# Side-chain swaps in a minibinder against a putative pyridoxamine 5'-phosphate oxidase domain

The target is a pyridoxamine 5'-phosphate oxidase putative domain-containing protein from Actinomycetota.

Target sequence: MSVRIDPTQVAGAVARRPFAYVITVSSDDGPHVRAVVAQWLGESFVARVGRRTTNNVEETGTATIVWPPLSVGERRHEYDDHTVIADCSAKCRDNGDSHELTAKPKGAVWHRPAK

Starting binder: DDDFNELEFPGQRVEDGDEFSVSIIAIRKVLYLSIEVNGNTFSVFFKKTKDGKIVFAFLGNFSDGGLSPKNERTVKKILDIIKDKLKKFKFKIN

Predicted starting complex, target first:
């Protein structure tokens, strides 16, 4: 069973998680997964992404971000063993040699681990 | 647009006696596997191709030790152990 995270609290929930995965979809190529370092900036996560993520976001305006659980030795708090999954509205900006994703959480959950 | 389907594989062991658990989540036509073994967490992703096949997409990064050949072999063994259950999601594992 998943436990809801208020969208305004997602940044705090993932503050100790060093990396994440951005999942995007398109009608042409299907889903794409990109490893990122997501930084909180005001009300959105910002990350460097590639062309396929950018194309998918330009098509759909959405992205899902997944933060894995912390490794066992790093767990200190109740939900550190949960996966964080955030559904976001998203946009991308091309700044020459890289692409920048901006993703604003609209809904999120703590997803309970197996066992 | 939250497409969460869960399967759980509580405490099972690989051949070397290592205990593992797997949490499986369907997200946007991606199957996300959060695998815990020996205190380390690994992320594995499968995706649906345009022709409808489910294929391995990505073995994710993690903080402890990175993705070593030993860790990659362990994750592959775990995937082999659970592949019959993965067929429930209409996935093919290579």
């Amino acid at each position: 069973m998943s436990v809801r995270i208020d969208p305004t609290q997602v940044a705090g929930a993932v503050a100790r998680r060093p990396f994440a995965y951005v999942i995007t979809v398109s009608s042409d190529d299907g889903p794409h997964v990109r490893a990122v370092v997501a930084q909180w900036l005001g009300e959105s996560f910002v990350a460097r992404v590639g062309r396929r993520t950018t194309n998918n976001v330009e098509e759909t305006g959405t992205a899902t971000i997944v933060w894995p659980p912390l490794s066992v030795g790093e767990r200190r708090h109740e939900y550190d063993d949960h996966t964080v999954i955030a559904d976001c509205s998203a946009k991308c900006r091309d700044n020459g040699d890289s692409h920048e994703l901006t993703a604003k959480p609209k809904g999120a959950v703590w997803h309970r681990p197996a066992k | 647009d939250d497409d969460f389907n869960e399967l759980e594989f509580p405490g099972q062991r690989v051949e070397d006696g290592d205990e593992f658990s797997v949490s499986i989540i369907a997200i946007r036509k991606v199957l996300y596997l959060s695998i815990e073994v020996n205190g380390n967490t690994f992320s594995v992703f499968f995706k649906k191709t345009k022709d409808g096949k489910i294929v391995f997409a990505f073995l994710g990064n993690f903080s402890d030790g990175g993705l070593s050949p030993k860790n990659e072999r362990t994750v592959k063994k775990i995937l082999d152990i659970i592949k019959d259950k993965l067929k429930k999601f209409k996935f093919k594992i290579n």

Every structure and binding outcome here is a computational prediction, with nothing measured.

## 1. Ser34Ala

The first parent is the starting binder, whose strand residue Ser34 grazes the target's Pro69 and Thr83. The variant bearing Ser34Ala is predicted to engage the target about as tightly as the parent does. Ala34 rests against Pro69, and the hydroxyl seems dispensable. The parent stays unchanged.

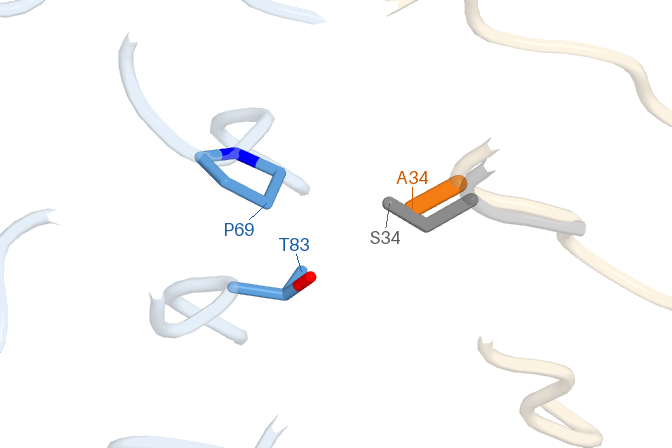
Ser34Ala beside the target's Pro69 and Thr83, with the old side chain gray, the new one orange and target residues blue. These views use one predicted model apiece and draw its polar contacts as dashes; the discussion ignores those that don't recur across predictions.

## 2. Gly60Val

The binder's Gly60 lies in a loop, just brushing the target's Tyr21. With the swap Gly60Val, predicted binding goes down. Val60 makes fuller contact with Tyr21, but a branched side chain may crowd this spot or restrict a loop that needs glycine's flexibility. The swap is dropped.

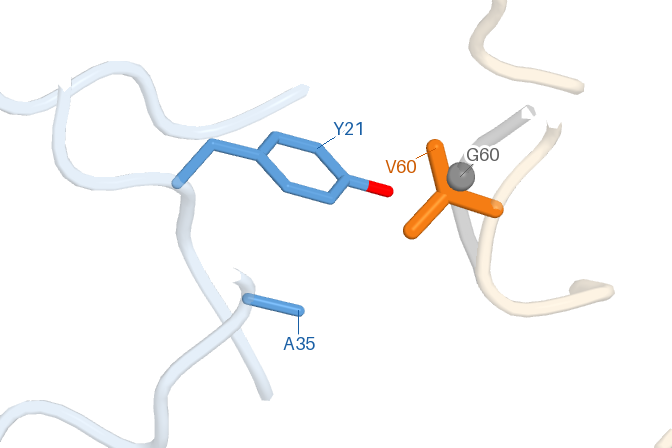
Gly60Val with the target's Tyr21 and Ala35.

## 3. Arg28Asn

Binder loop residue Arg28 leans on the target's Val25 and hydrogen-bonds to Thr62. With Arg28Asn in place, the variant roughly matches the parent in predicted binding. Asn28 bonds to the target's Thr64 instead, suggesting that a shorter, uncharged polar group can serve here. The parent keeps Arg28.

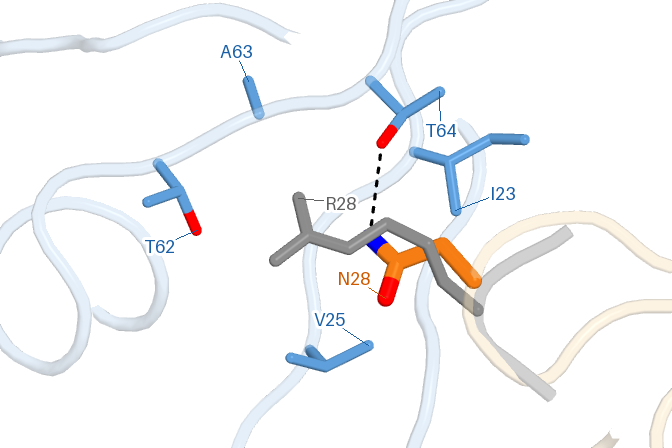
Arg28Asn with the target's Val25, Thr62 and Thr64.

## 4. Phe4Tyr + Pro10Lys

Phe4, in the binder's N-terminal loop, has no lasting target contact, while Pro10, in the first strand, lies against the target's Lys115. Phe4Tyr + Pro10Lys is predicted to be favorable for binding.

Tyr4 settles onto the target's Ile85, and Lys10 keeps the contact with Lys115. The binder's Glu8 also reaches Lys115, while its Glu6 loses a hydrogen bond to the target's His111. The ring may help by covering nonpolar surface, or removing proline may relax the strand, but the two swaps cannot be separated. This variant becomes the parent.

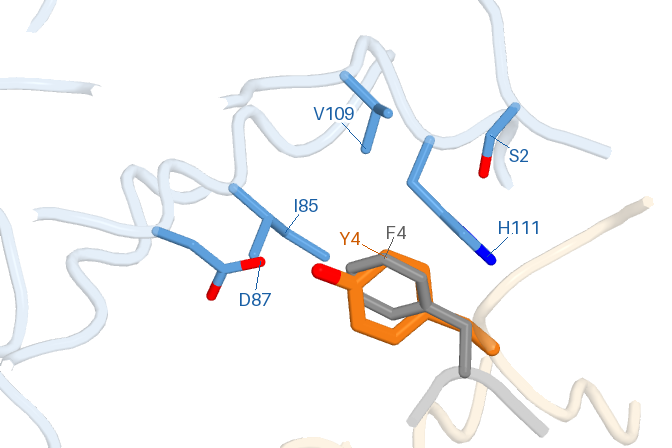
Phe4Tyr with the target's Ile85, Asp87, Val109 and His111.

## 5. Ser34Ala

In the new parent, Ser34 only skims the target's Pro69. Predicted binding with Ser34Ala holds. Ala34 lightly touches Pro69 and Thr83, and the binder's Thr41 gains a hydrogen bond to the target's Arg75. Either small residue appears adequate, and Ser34 stays.

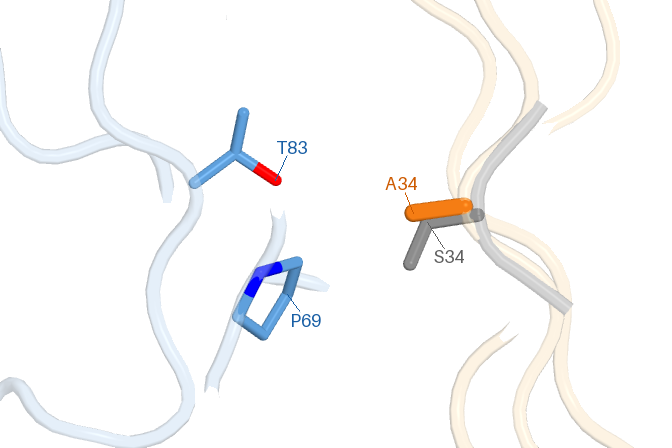
Ser34Ala with the target's Pro69 and Thr83.

## 6. Phe45Ile

Phe45, in the binder's fourth strand, sits against the target's Tyr21 and Val33. The variant bearing Phe45Ile is predicted to engage the target less tightly than the parent does. Ile45 reaches the same partners, so being hydrophobic is apparently not enough: a broad, flat ring probably covers this patch better. Elsewhere, the binder's Glu6 gains contacts with the target's C-terminal tail as Glu8 loses them. Phe45 is retained.

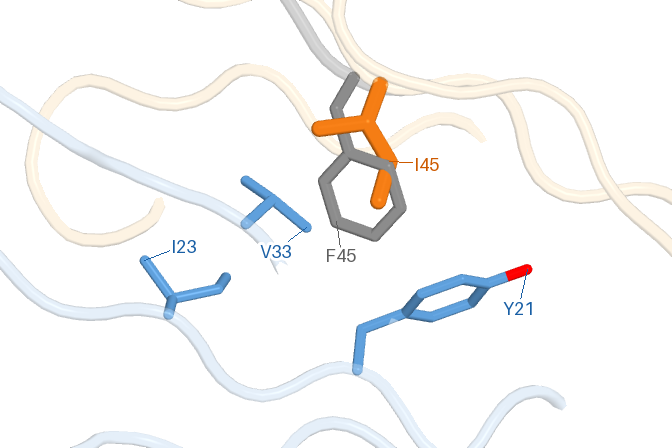
Phe45Ile with the target's Tyr21, Ile23 and Val33.

## 7. Gln12Arg

Gln12, in the binder's first strand, has no persistent contact with the target. If Gln12Arg is made, predicted binding stays put. Arg12 finds no partner either, so the added charge probably lies too far away to matter. The parent is unchanged.

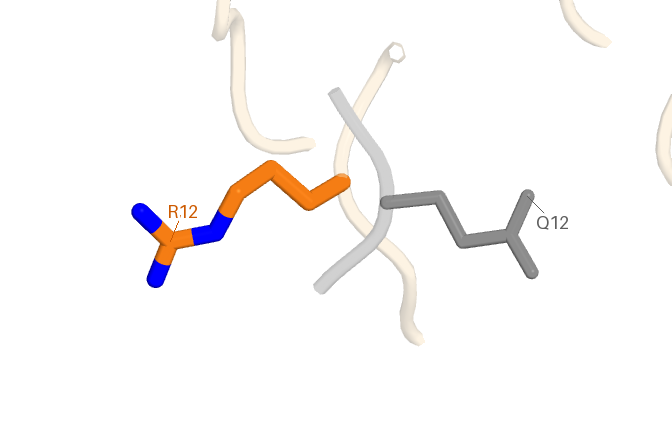
Gln12Arg, with no target residue near enough to draw.

## 8. Lys50Arg

Binder loop residue Lys50 touches the target's Asp28 and hydrogen-bonds to its backbone. With Lys50Arg in place, the variant is predicted to match the parent. Arg50 bonds to the backbone of the target's Ser27, apparently trading one peripheral contact for a similar one. Lys50 stays.

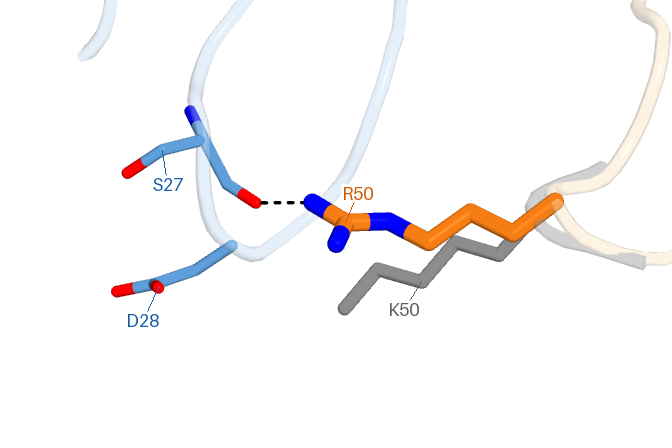
Lys50Arg with the target's Ser27 and Asp28.

## 9. Asp2Met + Phe45Thr

The binder's Asp2, in the N-terminal loop, touches the target's Met1, and Phe45 covers the target's Tyr21 and Val33. Asp2Met + Phe45Thr is predicted to be strongly unfavorable for binding. The variant has no reliable modelled placement, so its contacts cannot be read. Given the isoleucine result, replacing the ring with small, polar threonine is a likely cause, though Met2 may contribute. Both swaps are discarded.

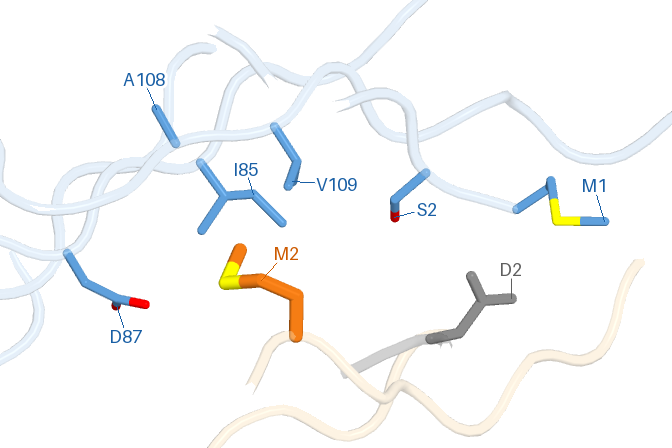
Asp2Met, with the variant overlaid on the parent's pose, near the target's Met1, Ser2, Ile85 and Val109.

## 10. Ser23Ile

Ser23, in the binder's second strand, contacts Ala114 in the target's tail. Predicted binding with Ser23Ile is essentially unchanged. Ile23 meets the target's Arg112 and Pro113, and the binder's Glu8 forms a salt bridge with Arg112, while binder Phe58 loses touch with target Ala35. The tail seems to accommodate extra bulk without rewarding it. The swap is not kept.

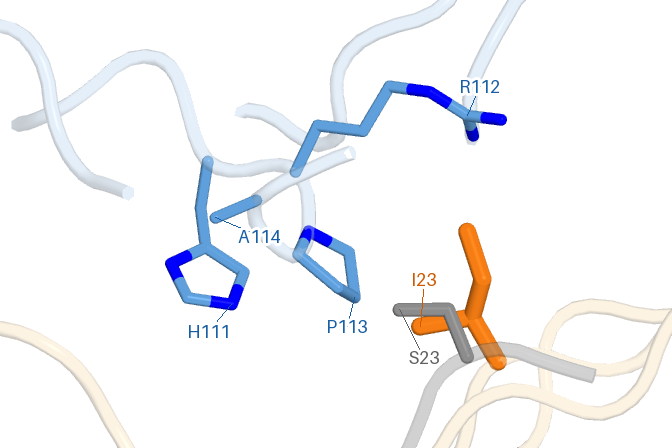
Ser23Ile with the target's His111, Arg112, Pro113 and Ala114.

## 11. Lys50His

This variant returns to the binder's Lys50, which touches and hydrogen-bonds to the target's Asp28. With Lys50His, the binder is predicted to engage the target about as tightly as the parent does. His50 makes no lasting contact, suggesting that the hydrogen bonds from lysine and arginine here are worth little. The parent stands.

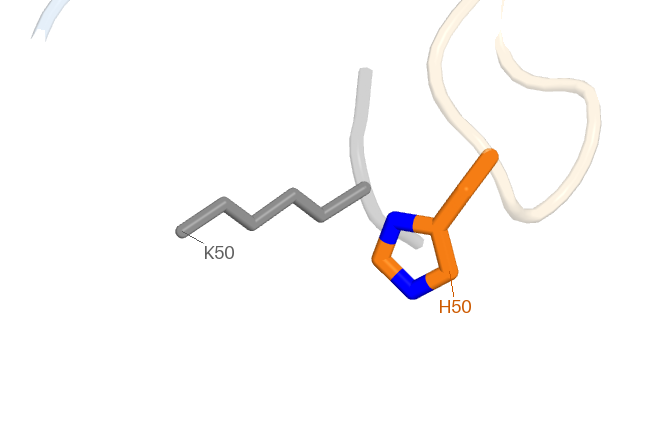
Lys50His, with the old binder overlaid on the new pose and no target residue close enough to draw.

## 12. Arg28Lys + Tyr32Leu

The binder's Arg28 rests on the target's Val25 and bonds to Thr62 and Thr64. Tyr32, in the binder's third strand, lies over the target's Val66 and Thr83. With Arg28Lys + Tyr32Leu, predicted binding goes down.

Lys28 loses the hydrogen bonds and only brushes its neighbors, and Leu32 hardly reaches Val66 and Thr83. Either loosening could explain the decline. The tolerated Asn28 still bonded to a threonine, so at that position hydrogen bonding may matter more than charge. Neither swap is kept.

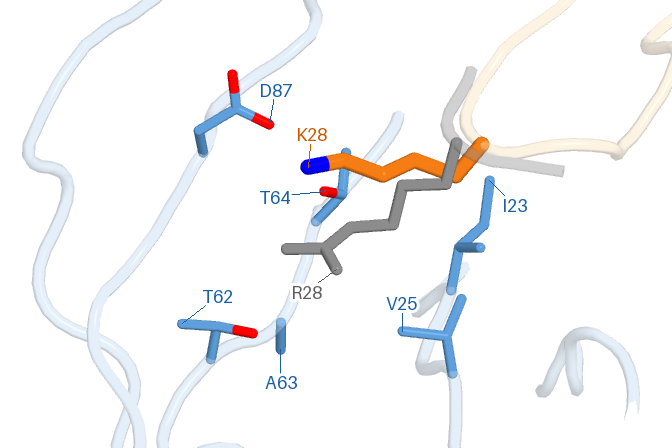
Arg28Lys with the target's Ile23, Val25, Thr62, Thr64 and Asp87.

## 13. Ser23Glu + Phe58Arg

The binder's Ser23 touches the target's Ala114, while Phe58, in the fifth strand, spans the target's Tyr21, Val33 and Ala35. With Ser23Glu + Phe58Arg in place, the variant matches the parent in the prediction. Glu23 forms a salt bridge with the target's Arg112 and touches Pro113, whereas Arg58 keeps only the Val33 contact. A gain may offset a loss, or both swaps may matter little. The parent is retained.

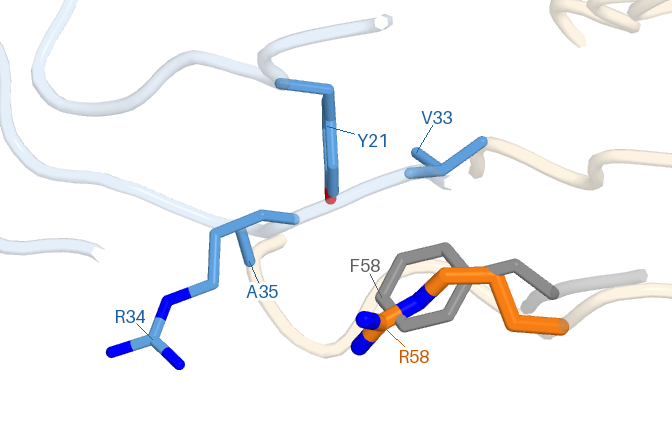
Phe58Arg with the target's Tyr21, Val33, Arg34 and Ala35.

## 14. Glu8Trp

Glu8, in the binder's first strand, touches the target's Ala114 and Lys115 and hydrogen-bonds to the Lys115 backbone. Glu8Trp is predicted to be favorable for binding.

Trp8 lies against Lys115, where its broad ring plausibly shelters the lysine's hydrocarbon stem. The binder's Glu6 gains contacts with the target's His111, Pro113 and Ala114, but it did so in variants that failed to improve, making the ring the likelier explanation. Binder Ile25, Ile27 and Lys50 lose some contact. This variant is the new parent.

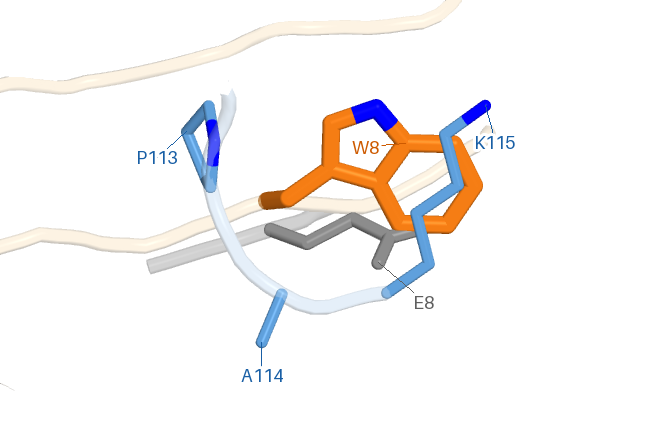
Glu8Trp with the target's Pro113, Ala114 and Lys115.

## 15. Trp8Glu + Phe45Leu

The binder's Trp8 rests on the target's Lys115, and Phe45 on Tyr21 and Val33. Predicted binding with Trp8Glu + Phe45Leu worsens sharply, and no trustworthy pose emerges. Restoring Glu8 alone would simply recreate the previous parent, which does have a bound pose, so the collapse points to Phe45Leu. Like isoleucine, leucine seems a poor substitute for the ring. Trp8 and Phe45 stay.

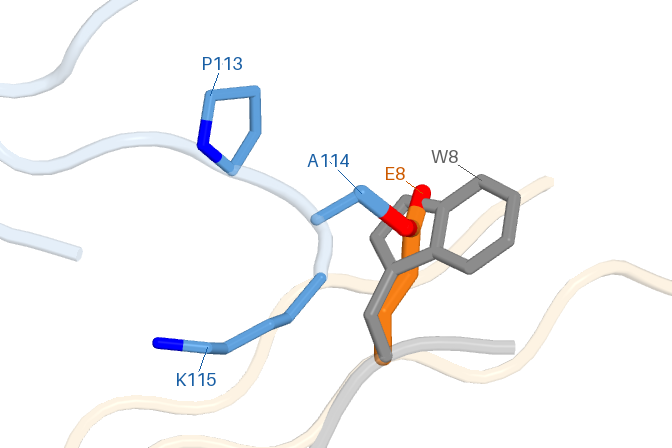
Trp8Glu with the target's Pro113, Ala114 and Lys115.

## 16. Tyr32Trp + Phe62Leu

In this parent, Tyr32 contacts the target's Val66, and loop residue Phe62 grazes the target's Phe19. The variant bearing Tyr32Trp + Phe62Leu is predicted to bind less tightly than the parent does. Trp32 spreads across the target's Val66, Pro68 and Thr83, and Leu62 meets Ala35. These added contacts do not explain the loss, and neither swap can be singled out. Both are dropped.

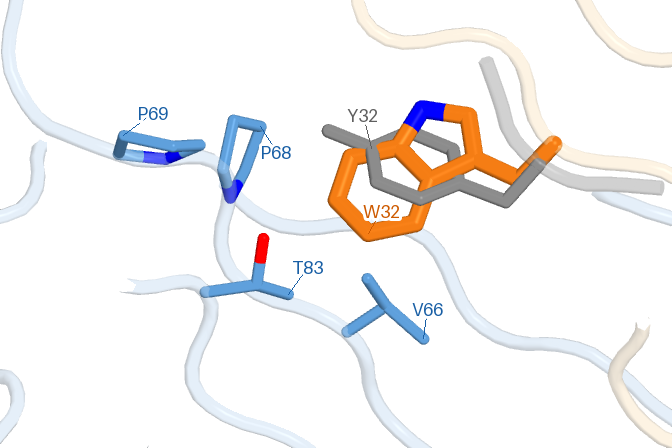
Tyr32Trp with the target's Val66, Pro68, Pro69 and Thr83.

## 17. Lys29Tyr + Lys47Ser

The binder's Lys29, in a loop, and Lys47, in the fourth strand, both touch the target's Pro31. Lys47 also sits near the like-charged target residue Arg52. If Lys29Tyr + Lys47Ser is made, predicted binding falls.

Both new residues still touch Pro31, Tyr29 adds the target's Val25, and the like-charge pairing disappears, so the contacts offer no clear cause. Positive charge may be useful near the target's Asp28 and Asp29, though that is conjecture. Both lysines remain.

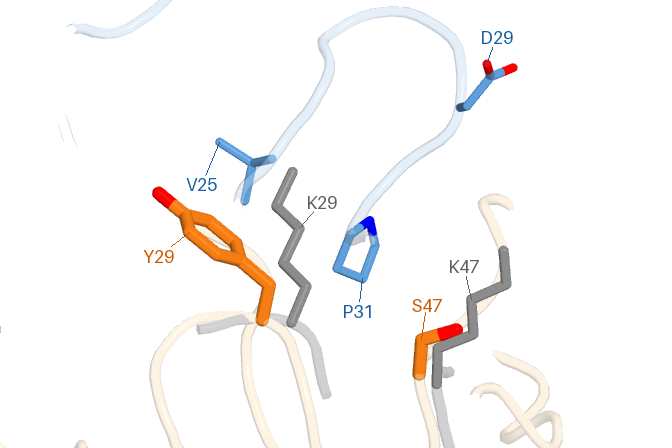
Lys29Tyr + Lys47Ser with the target's Val25, Asp29 and Pro31.

## 18. Tyr32Phe + Gly60Phe

The binder's Tyr32 lies on the target's Val66, and Gly60 makes slight contact with Tyr21. With Tyr32Phe + Gly60Phe in place, the variant is predicted to underperform the parent by a wide margin.

Phe32 touches the target's Val66 and Pro68, and Phe60 presses on Tyr21 and Ala35. Next door, the binder's Asn61 loses its backbone hydrogen bond to Tyr21. As with valine, bulk at position 60 may disturb the loop, although losing the Tyr32 hydroxyl could also count. The parent is unchanged.

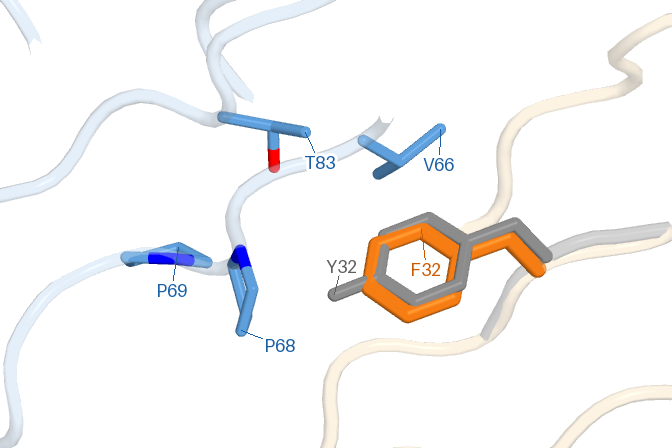
Tyr32Phe with the target's Val66, Pro68, Pro69 and Thr83.

## 19. Glu6Ser

Glu6, in the binder's first strand, touches the target's Pro113 and hydrogen-bonds to His111 and the Ala114 backbone. The variant bearing Glu6Ser is predicted to engage the target more tightly than the parent does.

Ser6 keeps only the Pro113 contact. The binder's Asp2 now bonds to the target's His111 and also touches Met1, bonding to its backbone. The shorter side chain may free His111 and let the binder's N-terminus settle against the target. The swap is kept.

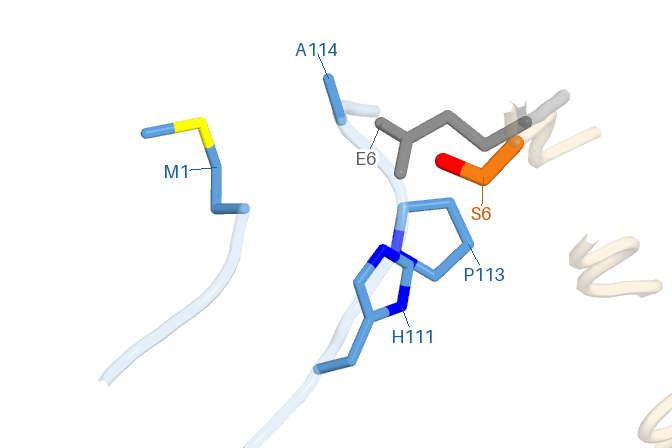
Glu6Ser with the target's Met1, His111, Pro113 and Ala114.

## What the predictions favor

The best design carries Phe4Tyr + Glu6Ser + Glu8Trp + Pro10Lys. It has a confidently modelled interface and is predicted to bind far better than the start.

Final binder: DDDYNSLWFKGQRVEDGDEFSVSIIAIRKVLYLSIEVNGNTFSVFFKKTKDGKIVFAFLGNFSDGGLSPKNERTVKKILDIIKDKLKKFKFKIN

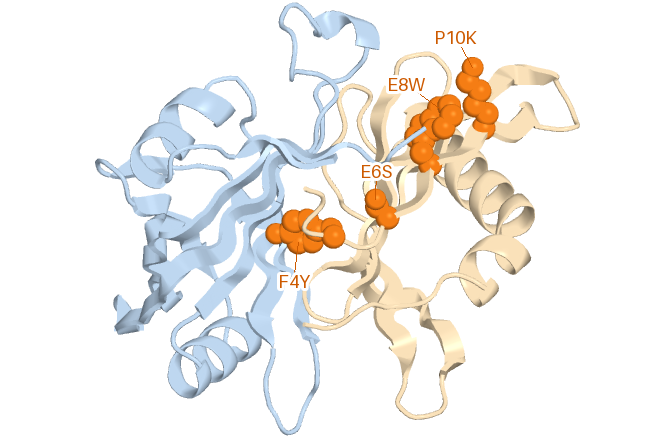
The final complex, with the target pale blue, the binder pale orange and side chains that differ from the start as orange spheres.

The predictions favor a binder that covers the target's nonpolar strand surface. The clearest requirement is Phe45 over the target's Tyr21 and Val33, flanked by binder Phe58 and Phe62. The binder's Ile25, Ile27 and Val30 extend this cover across the target's Ile23, Pro31, Thr83 and Ile85, though they were never varied. Tyr32 over the target's Val66 is worth keeping, with the caveat that its replacements all came paired with other swaps. Around the rim, binder position 28 appears to suit a hydrogen-bonding group for the target's Thr62 or Thr64, and binder Glu36 pairs with target Arg75.

The predicted gains all come from the binder's N-terminal segment: a large aromatic at position 8 against the target's Lys115, a small serine at 6 beside Pro113, and Tyr4 over Ile85, introduced together with Lys10. Binder positions 12, 23, 34 and 50 tolerate the swaps tried.

The predictions argue against replacing the Phe45 ring, adding a bulky side chain at Gly60, or removing Lys29 and Lys47 together. Extra contact alone is a poor guide, since several variants touch more of this target yet are predicted to bind less well.